Biochemist: A methionine on one of the target's helices lies right in the binding site. What surrounds it? The target is a DUF2508 domain-containing protein from Oscillospiraceae, and the binder is a nanobody.

Target sequence: MKEAFGPADNIADGKMYLRLAADMDNRIAELRDRFNSTGDMQFYYKIQELKKIRREHRDTAALLLRRGELREREKAGKGEHCR

Starting nanobody: EVQLVESGGGLVQAGGSLRLSCAASGFNVSNKTMTWYRQAPGKEREWVAAIAYWDFTAYADSVKGRFTISRDNSKNTVYLQMNSLKPEDTAVYYCNVHRQGRGGYIERYWGQGTQVTVSS

Modelled complex:
């Protein structure tokens, strides 16, 4: 079943993606410390891969939060008309 | 083409456990953020848990410590292990994936849901 937009849950979904991206920040910092201490290139490659994934999550969050903001603007505009 | 099928719901006493399954087809669960939502009668659908690439996970505060999301890539299936169930966990549980479209469009795909009922 496909749904193009969820009106009230765009902001909640956006925050979920930001929470995941924040956890990725922490893991990247951990991997960087291990790379610095060992010189093992596997940590460098994992950092690069995880940065790509983090970017995808941040981009998805931005889209969802923007859609949530636009929907709230539409409600506020209608509310102003009714004042 | 994208299909999600939830199973494993049922009736359970408070304090009990259930494991939900979400069998996916039309995409690989291994490289997507997969999410469980739930909706109780008369309430809005709410996010419960998510699992991302490298098995990063996030949980709603109301279920943290009690629920565990996981996946089995060989079966293309996502799981929700629900422990210490409470009557307020009673809901239809939905598996979900977000699919990014061109121009910033996001499509949400849902299964049909599986009923979880927790009796006191």
């Amino acid at each position: 079943m496909k749904e193009a937009f969820g009106p009230a849950d765009n902001i909640a979904d956006g925050k979920m993606y930001l929470r995941l991206a924040a956890d990725m920040d922490n893991r990247i910092a951990e991997l960087r410390d291990r790379f610095n201490s060992t010189g093992d290139m596997q940590f460098y490659y994992k950092i690069q891969e995880l940065k790509k994934i983090r970017r995808e999550h941040r981009d998805t969050a931005a889209l969802l939060l923007r859609r949530g903001e636009l929907r709230e603007r539409e409600k506020a505009g209608k509310g102003e008309h009714c004042r | 083409e994208v299909q999600l099928v939830e199973s494993g719901g049922g009736l359970v006493q408070a304090g009990g456990s259930l494991r939900l399954s979400c069998a996916a087809s039309g995409f690989n669960v291994s490289n997507k953020t997969m999410t469980w939502y739930r909706q109780a009668p008369g309430k809005e659908r709410e996010w419960v848990a998510a699992i991302a690439y490298w098995d990063f996970t996030a949980y709603a505060d109301s279920v943290k410590g009690r629920f565990t999301i996981s996946r089995d890539n060989s079966k293309n299936t996502v799981y929700l292990q629900m422990n210490s169930l409470k009557p307020e966990d009673t809901a239809v549980y939905y598996c979900n994936v977000h699919r990014q479209g061109r121009g910033g469009y996001i499509e949400r795909y849902w299964g049909q849901g599986t009923q979880v009922t927790v009796s006191s």

Structural biologist: That is target M16, cradled by binder T35, W47 and A50, numbering sequentially along each chain rather than by an antibody scheme. CDR2 lies across the target's helices, while CDR3 reaches its N-terminal strand. These structures and all effects on binding are computed, so take them as plausible estimates rather than measurements.

Biochemist: Call the best design so far the template. How does the binder substitution A58L compare with the starting one?

Structural biologist: It probably outperforms it. In CDR2, A58 rests against target R19 and L20. Leucine keeps both and also reaches M16. The extra hydrophobic contact seems to outweigh the loss of a hydrogen bond to target R19 and salt bridges to K2 and E3. A58L joins the template.

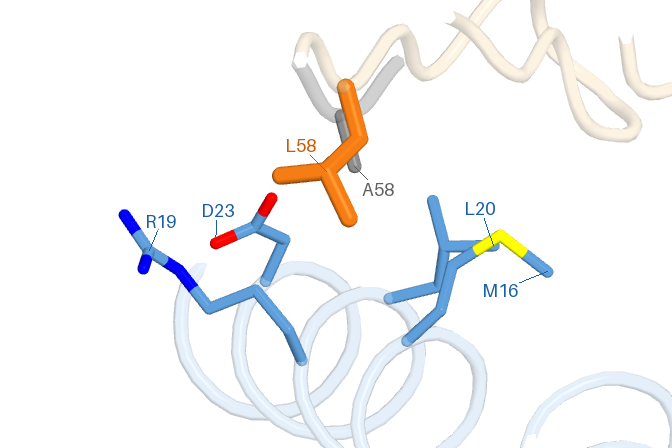
A58L beside target M16, R19, L20 and D23, with the old side chain gray, the new one orange and target residues blue. Dashes in these pictures mark polar contacts in a single prediction; the text goes by what most predictions agree on, which may be fewer bonds.

Biochemist: Which binds more strongly, the Y109H mutant or the template?

Structural biologist: Neither; they are predicted to be equivalent. Y109 in CDR3 leans on target K2, whereas histidine only grazes M1 and K2, suggesting that this packing contributes little. The template keeps tyrosine.

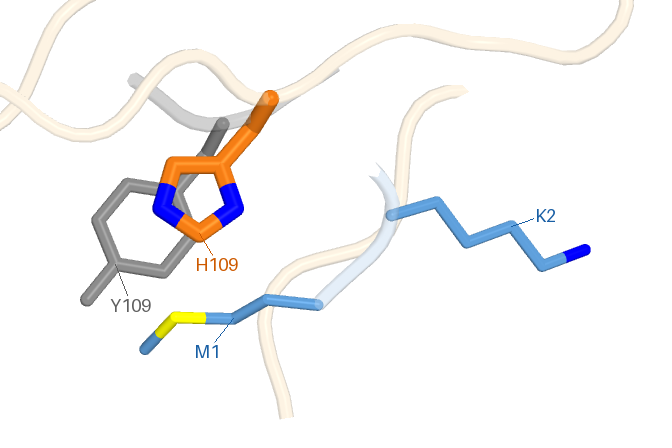
Y109H beside target M1 and K2.

Biochemist: Does T57N reduce affinity?

Structural biologist: No, predicted affinity stays about as it is. Threonine and asparagine at this CDR2 position both merely brush target D23, so there is apparently little to gain or lose. T57 stays.

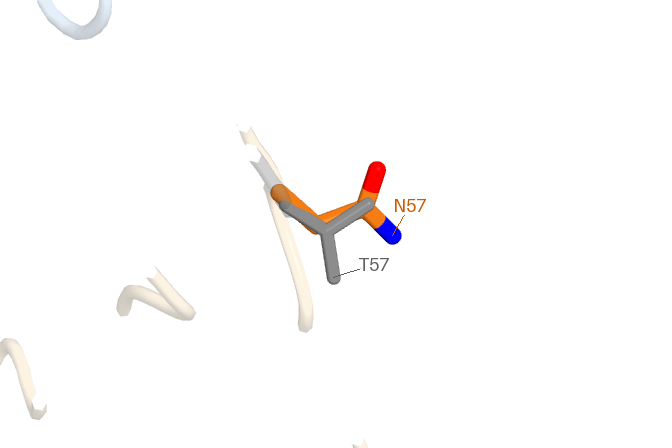
T57N, with no target residue near enough to draw.

Biochemist: Does F56R weaken the interaction?

Structural biologist: No, the modelled interaction is essentially unaffected. F56 in CDR2 nestles among target D23, M24, R27 and L50. Arginine gives that up and brings its positive charge near R27. Other contacts rearrange: binder Y53 loses its hydrogen bond to target E49 but gains contacts with L20 and the M24 backbone, which may compensate. The template retains F56.

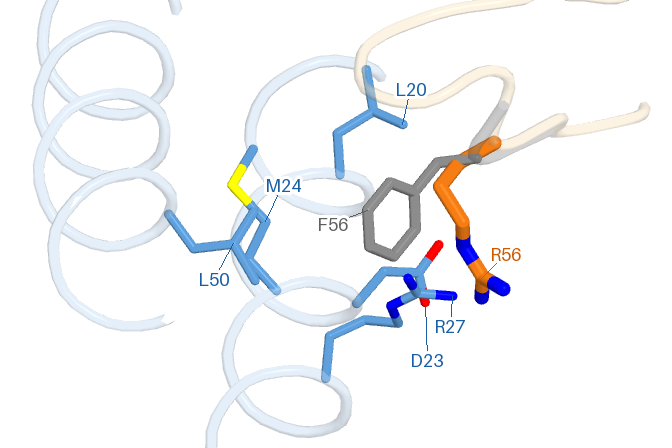
F56R among target L20, D23, M24, R27 and L50.

Biochemist: Is the nanobody a worse binder after L58G?

Structural biologist: Yes, it is predicted to bind far worse. Glycine removes the side chain that covers target M16, R19 and L20, and the mutant cannot be placed reliably on the target. Lost hydrophobic contact and a looser backbone are plausible causes. L58 stays.

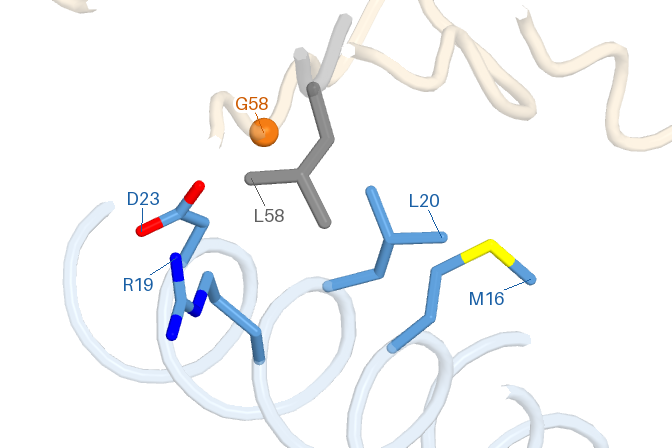
L58G beside target M16, R19, L20 and D23.

Biochemist: How does Y53R fare against the template?

Structural biologist: It probably outperforms it. Y53 in CDR2 hydrogen-bonds to target E49 and lies against E49 and I53. Arginine keeps the I53 contact and forms a salt bridge with E49, while binder W54 gains contacts with both. A long chain with a positive tip seems to suit a hydrophobic residue beside an acid. Y53R is carried forward with A58L.

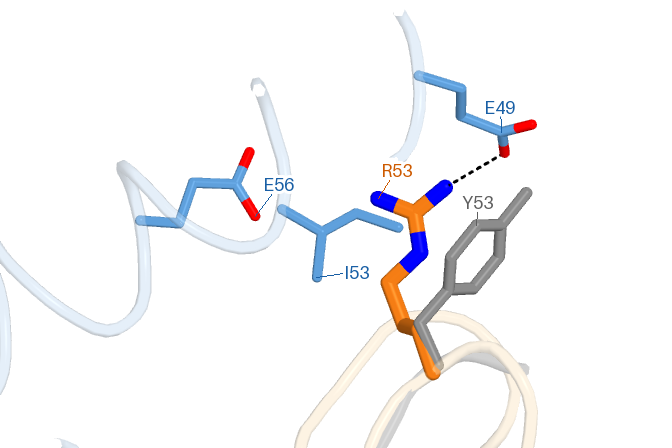
Y53R beside target E49, I53 and E56.

Biochemist: Rank H98R against that template. Which is stronger?

Structural biologist: The mutant appears stronger in the prediction. H98 in CDR3 touches and hydrogen-bonds to target Y17. Arginine still lies against Y17, but also reaches L64, hydrogen-bonds to the A8 backbone and forms salt bridges with D9 and D13. Pairing with this acidic patch likely outweighs the contacts lost elsewhere. H98R enters the template too.

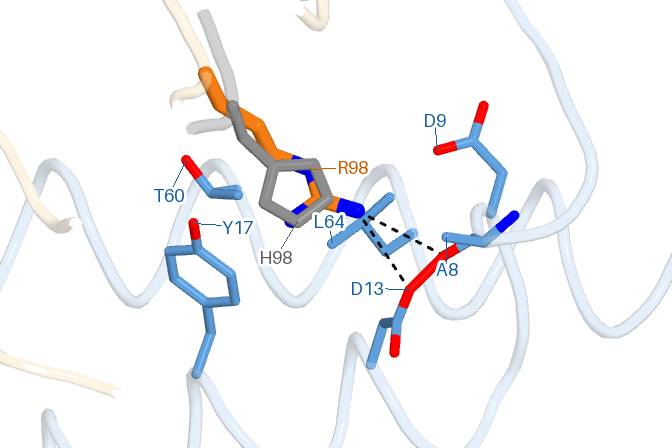
H98R among target A8, D9, D13, Y17, T60 and L64.

Biochemist: Does R53S lower affinity for the target?

Structural biologist: Yes, predicted affinity falls sharply. Serine loses the salt bridge to target E49 and scarcely reaches I53, presumably because it is short and uncharged. Binder W54 also loses touch with target L31. R53 stays.

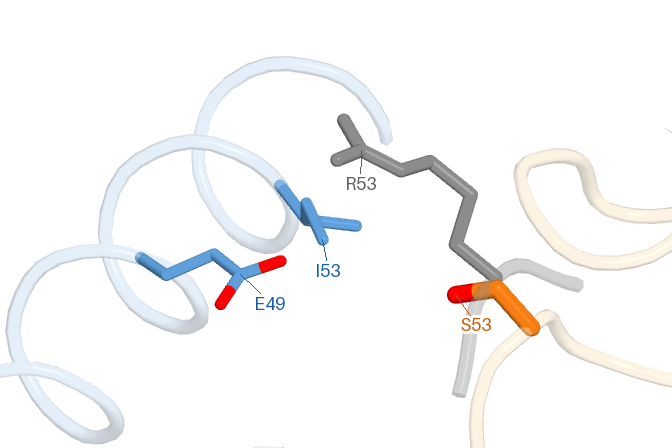
R53S beside target E49 and I53.

Biochemist: Does T33D loosen the interaction?

Structural biologist: Yes, it is expected to weaken it greatly. T33 in CDR1 sits against target Y17 and hydrogen-bonds to H57. With aspartate, no trustworthy complex emerges, so I can only infer that a partly buried negative charge is costly here. The template keeps T33.

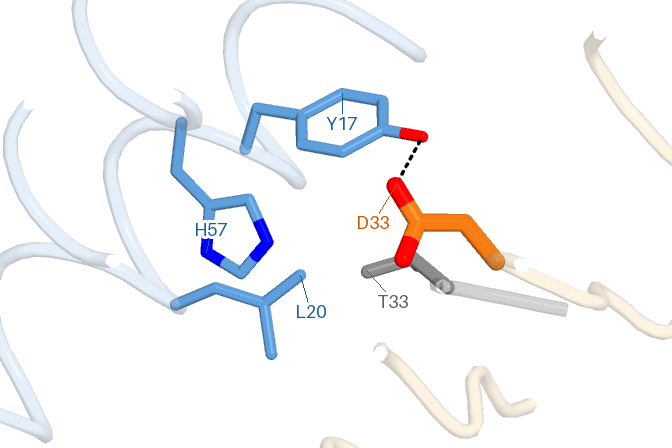
T33D beside target Y17, L20 and H57.

Biochemist: Is the F56T mutant a worse binder than the template?

Structural biologist: Yes, much worse, as computed. Threonine still meets target D23 and M24 but loses R27 and L50, and binder W54 parts from target L31. A short, branched side chain may fit poorly. Yet arginine loses even more of this packing without penalty in an earlier template, so contacts alone don't explain the drop. F56 stays.

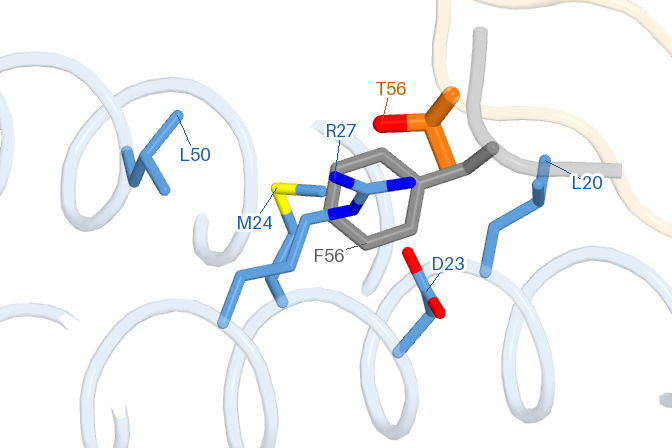
F56T among target L20, D23, M24, R27 and L50.

Biochemist: How does G103S affect the binder?

Structural biologist: The mutant probably matches the template. Neither glycine nor serine at this CDR3 position makes lasting contact with the target, which would account for that. The substitution is not kept.

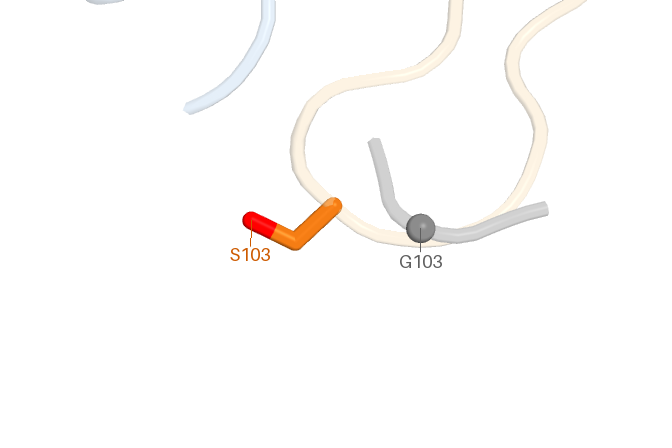
G103S, with the old binder laid onto the new pose and no target residue near enough to draw.

Biochemist: Which holds the target more strongly, A52S or the template?

Structural biologist: The template, by a wide predicted margin. A52 in CDR2 lies just within reach of target L20, M24 and H57, and serine leaves the binding arrangement uncertain. Such light contacts don't explain so large a loss, though there may be no room for even an added hydroxyl. A52 stays.

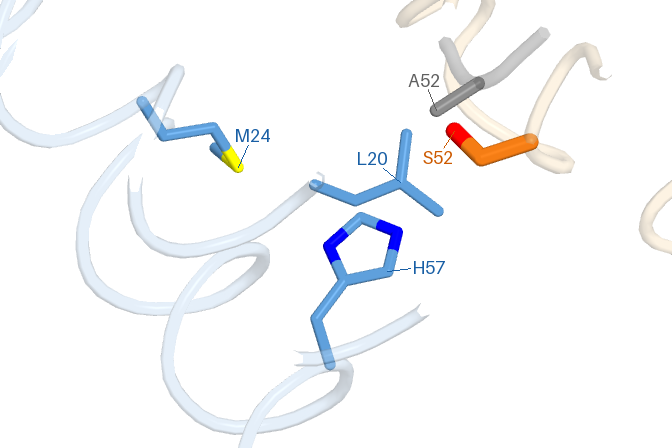
A52S beside target L20, M24 and H57.

Biochemist: Does L58S reduce affinity?

Structural biologist: Yes, computed affinity drops steeply. Serine gains a hydrogen bond to target D23 but gives up leucine's contacts with M16, R19 and L20. Together with alanine and glycine, this suggests that nonpolar bulk matters more here than a polar bond. The template keeps leucine.

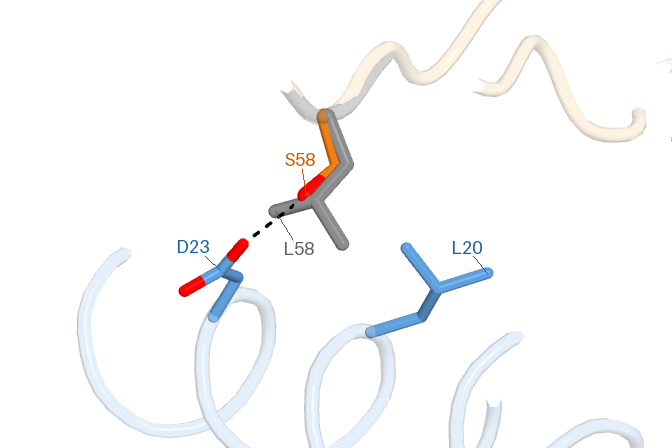
L58S beside target L20 and D23, with the old binder laid onto the new pose.

Biochemist: Does going back to tyrosine, R53Y, weaken the interaction?

Structural biologist: Yes, the modelled interaction is far weaker. Tyrosine keeps the contact with target I53, but loses the E49 salt bridge without recovering its earlier hydrogen bond. Farther away, binder R98 and R108 lose salt bridges to target D9 and E3, respectively. Positive charge at position 53 again looks valuable, and R53 stays.

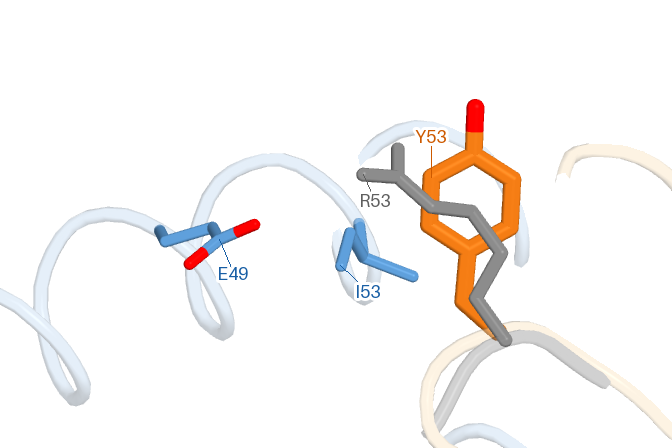
R53Y beside target E49 and I53.

Biochemist: Does A50L make a worse binder?

Structural biologist: Yes, it is expected to bind far worse. A50 in CDR2 sits directly against target M16, and the mutant finds no convincing fit. Leucine probably crowds the space the methionine occupies. The template retains A50.

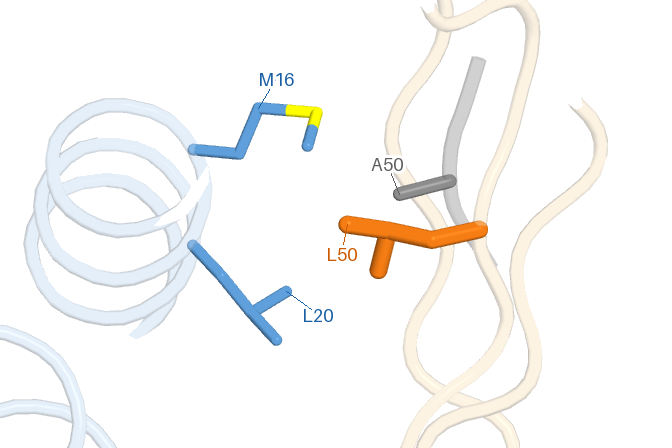
A50L beside target M16 and L20.

Biochemist: How does A52I compare with the template?

Structural biologist: It probably underperforms it by a long way. Where alanine skims target L20, M24 and H57, isoleucine yields no dependable complex. Since polar serine also fares badly, size seems a likelier cause than polarity. The template is unchanged.

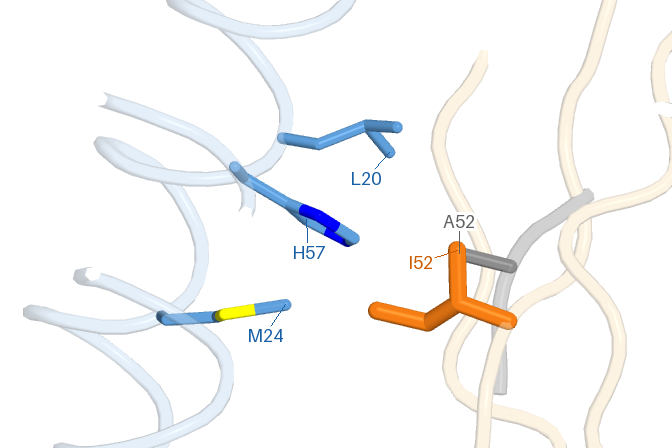
A52I beside target L20, M24 and H57.

Biochemist: Rank A52V against the template. Which binds more strongly?

Structural biologist: The template is predicted to bind far more strongly. Valine is smaller than isoleucine, yet it too leaves the complex poorly defined. Its branched side chain may overfill the space by target L20, M24 and H57, or distort CDR2. Alanine stays.

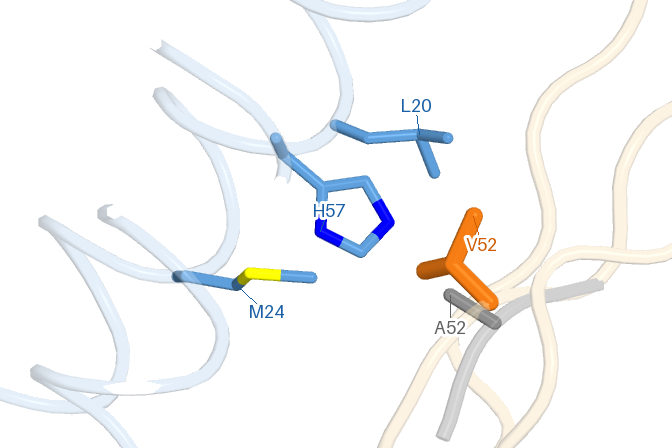
A52V beside target L20, M24 and H57, with the mutant laid onto the earlier design's pose.

Biochemist: Which design is best overall?

Structural biologist: The one carrying A58L, Y53R and H98R. It is predicted to bind far better than the starting nanobody, with a confidently modelled interface.

Final sequence: EVQLVESGGGLVQAGGSLRLSCAASGFNVSNKTMTWYRQAPGKEREWVAAIARWDFTLYADSVKGRFTISRDNSKNTVYLQMNSLKPEDTAVYYCNVRRQGRGGYIERYWGQGTQVTVSS

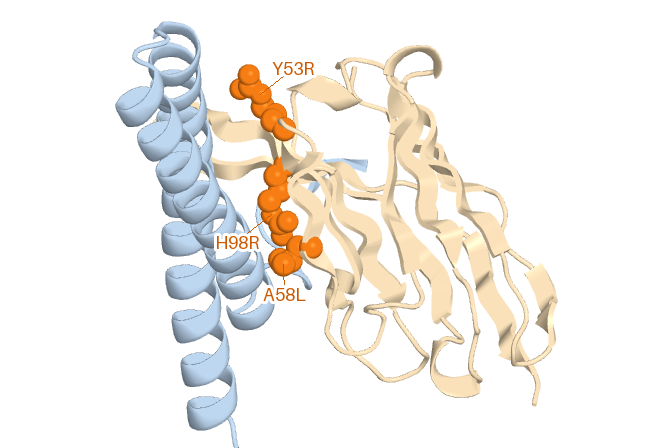
The whole final complex, with the target pale blue, the binder pale orange and the side chains changed by A58L, Y53R and H98R as orange spheres.

Biochemist: So what does this target want from a binder?

Structural biologist: The predictions favor leucine at binder position 58, covering target M16, R19 and L20, and arginines facing the target's acids: position 53 at E49, and 98 at D9 and D13. They favor keeping binder T33 against target Y17 and H57, and a large side chain at 56. Binder W54 on the helices and R108 and W110 along the N-terminal strand also make extensive contacts, though no mutant tests them. Binder positions 57, 103 and 109 look tolerant of the substitutions tried.

They argue against anything larger than alanine at binder positions 50 and 52, aspartate at 33, threonine at 56, tiny side chains at 58 and losing the positive charge at 53. Added bulk seems to help where it reaches new target surface, and to hurt where an alanine already fills the available space.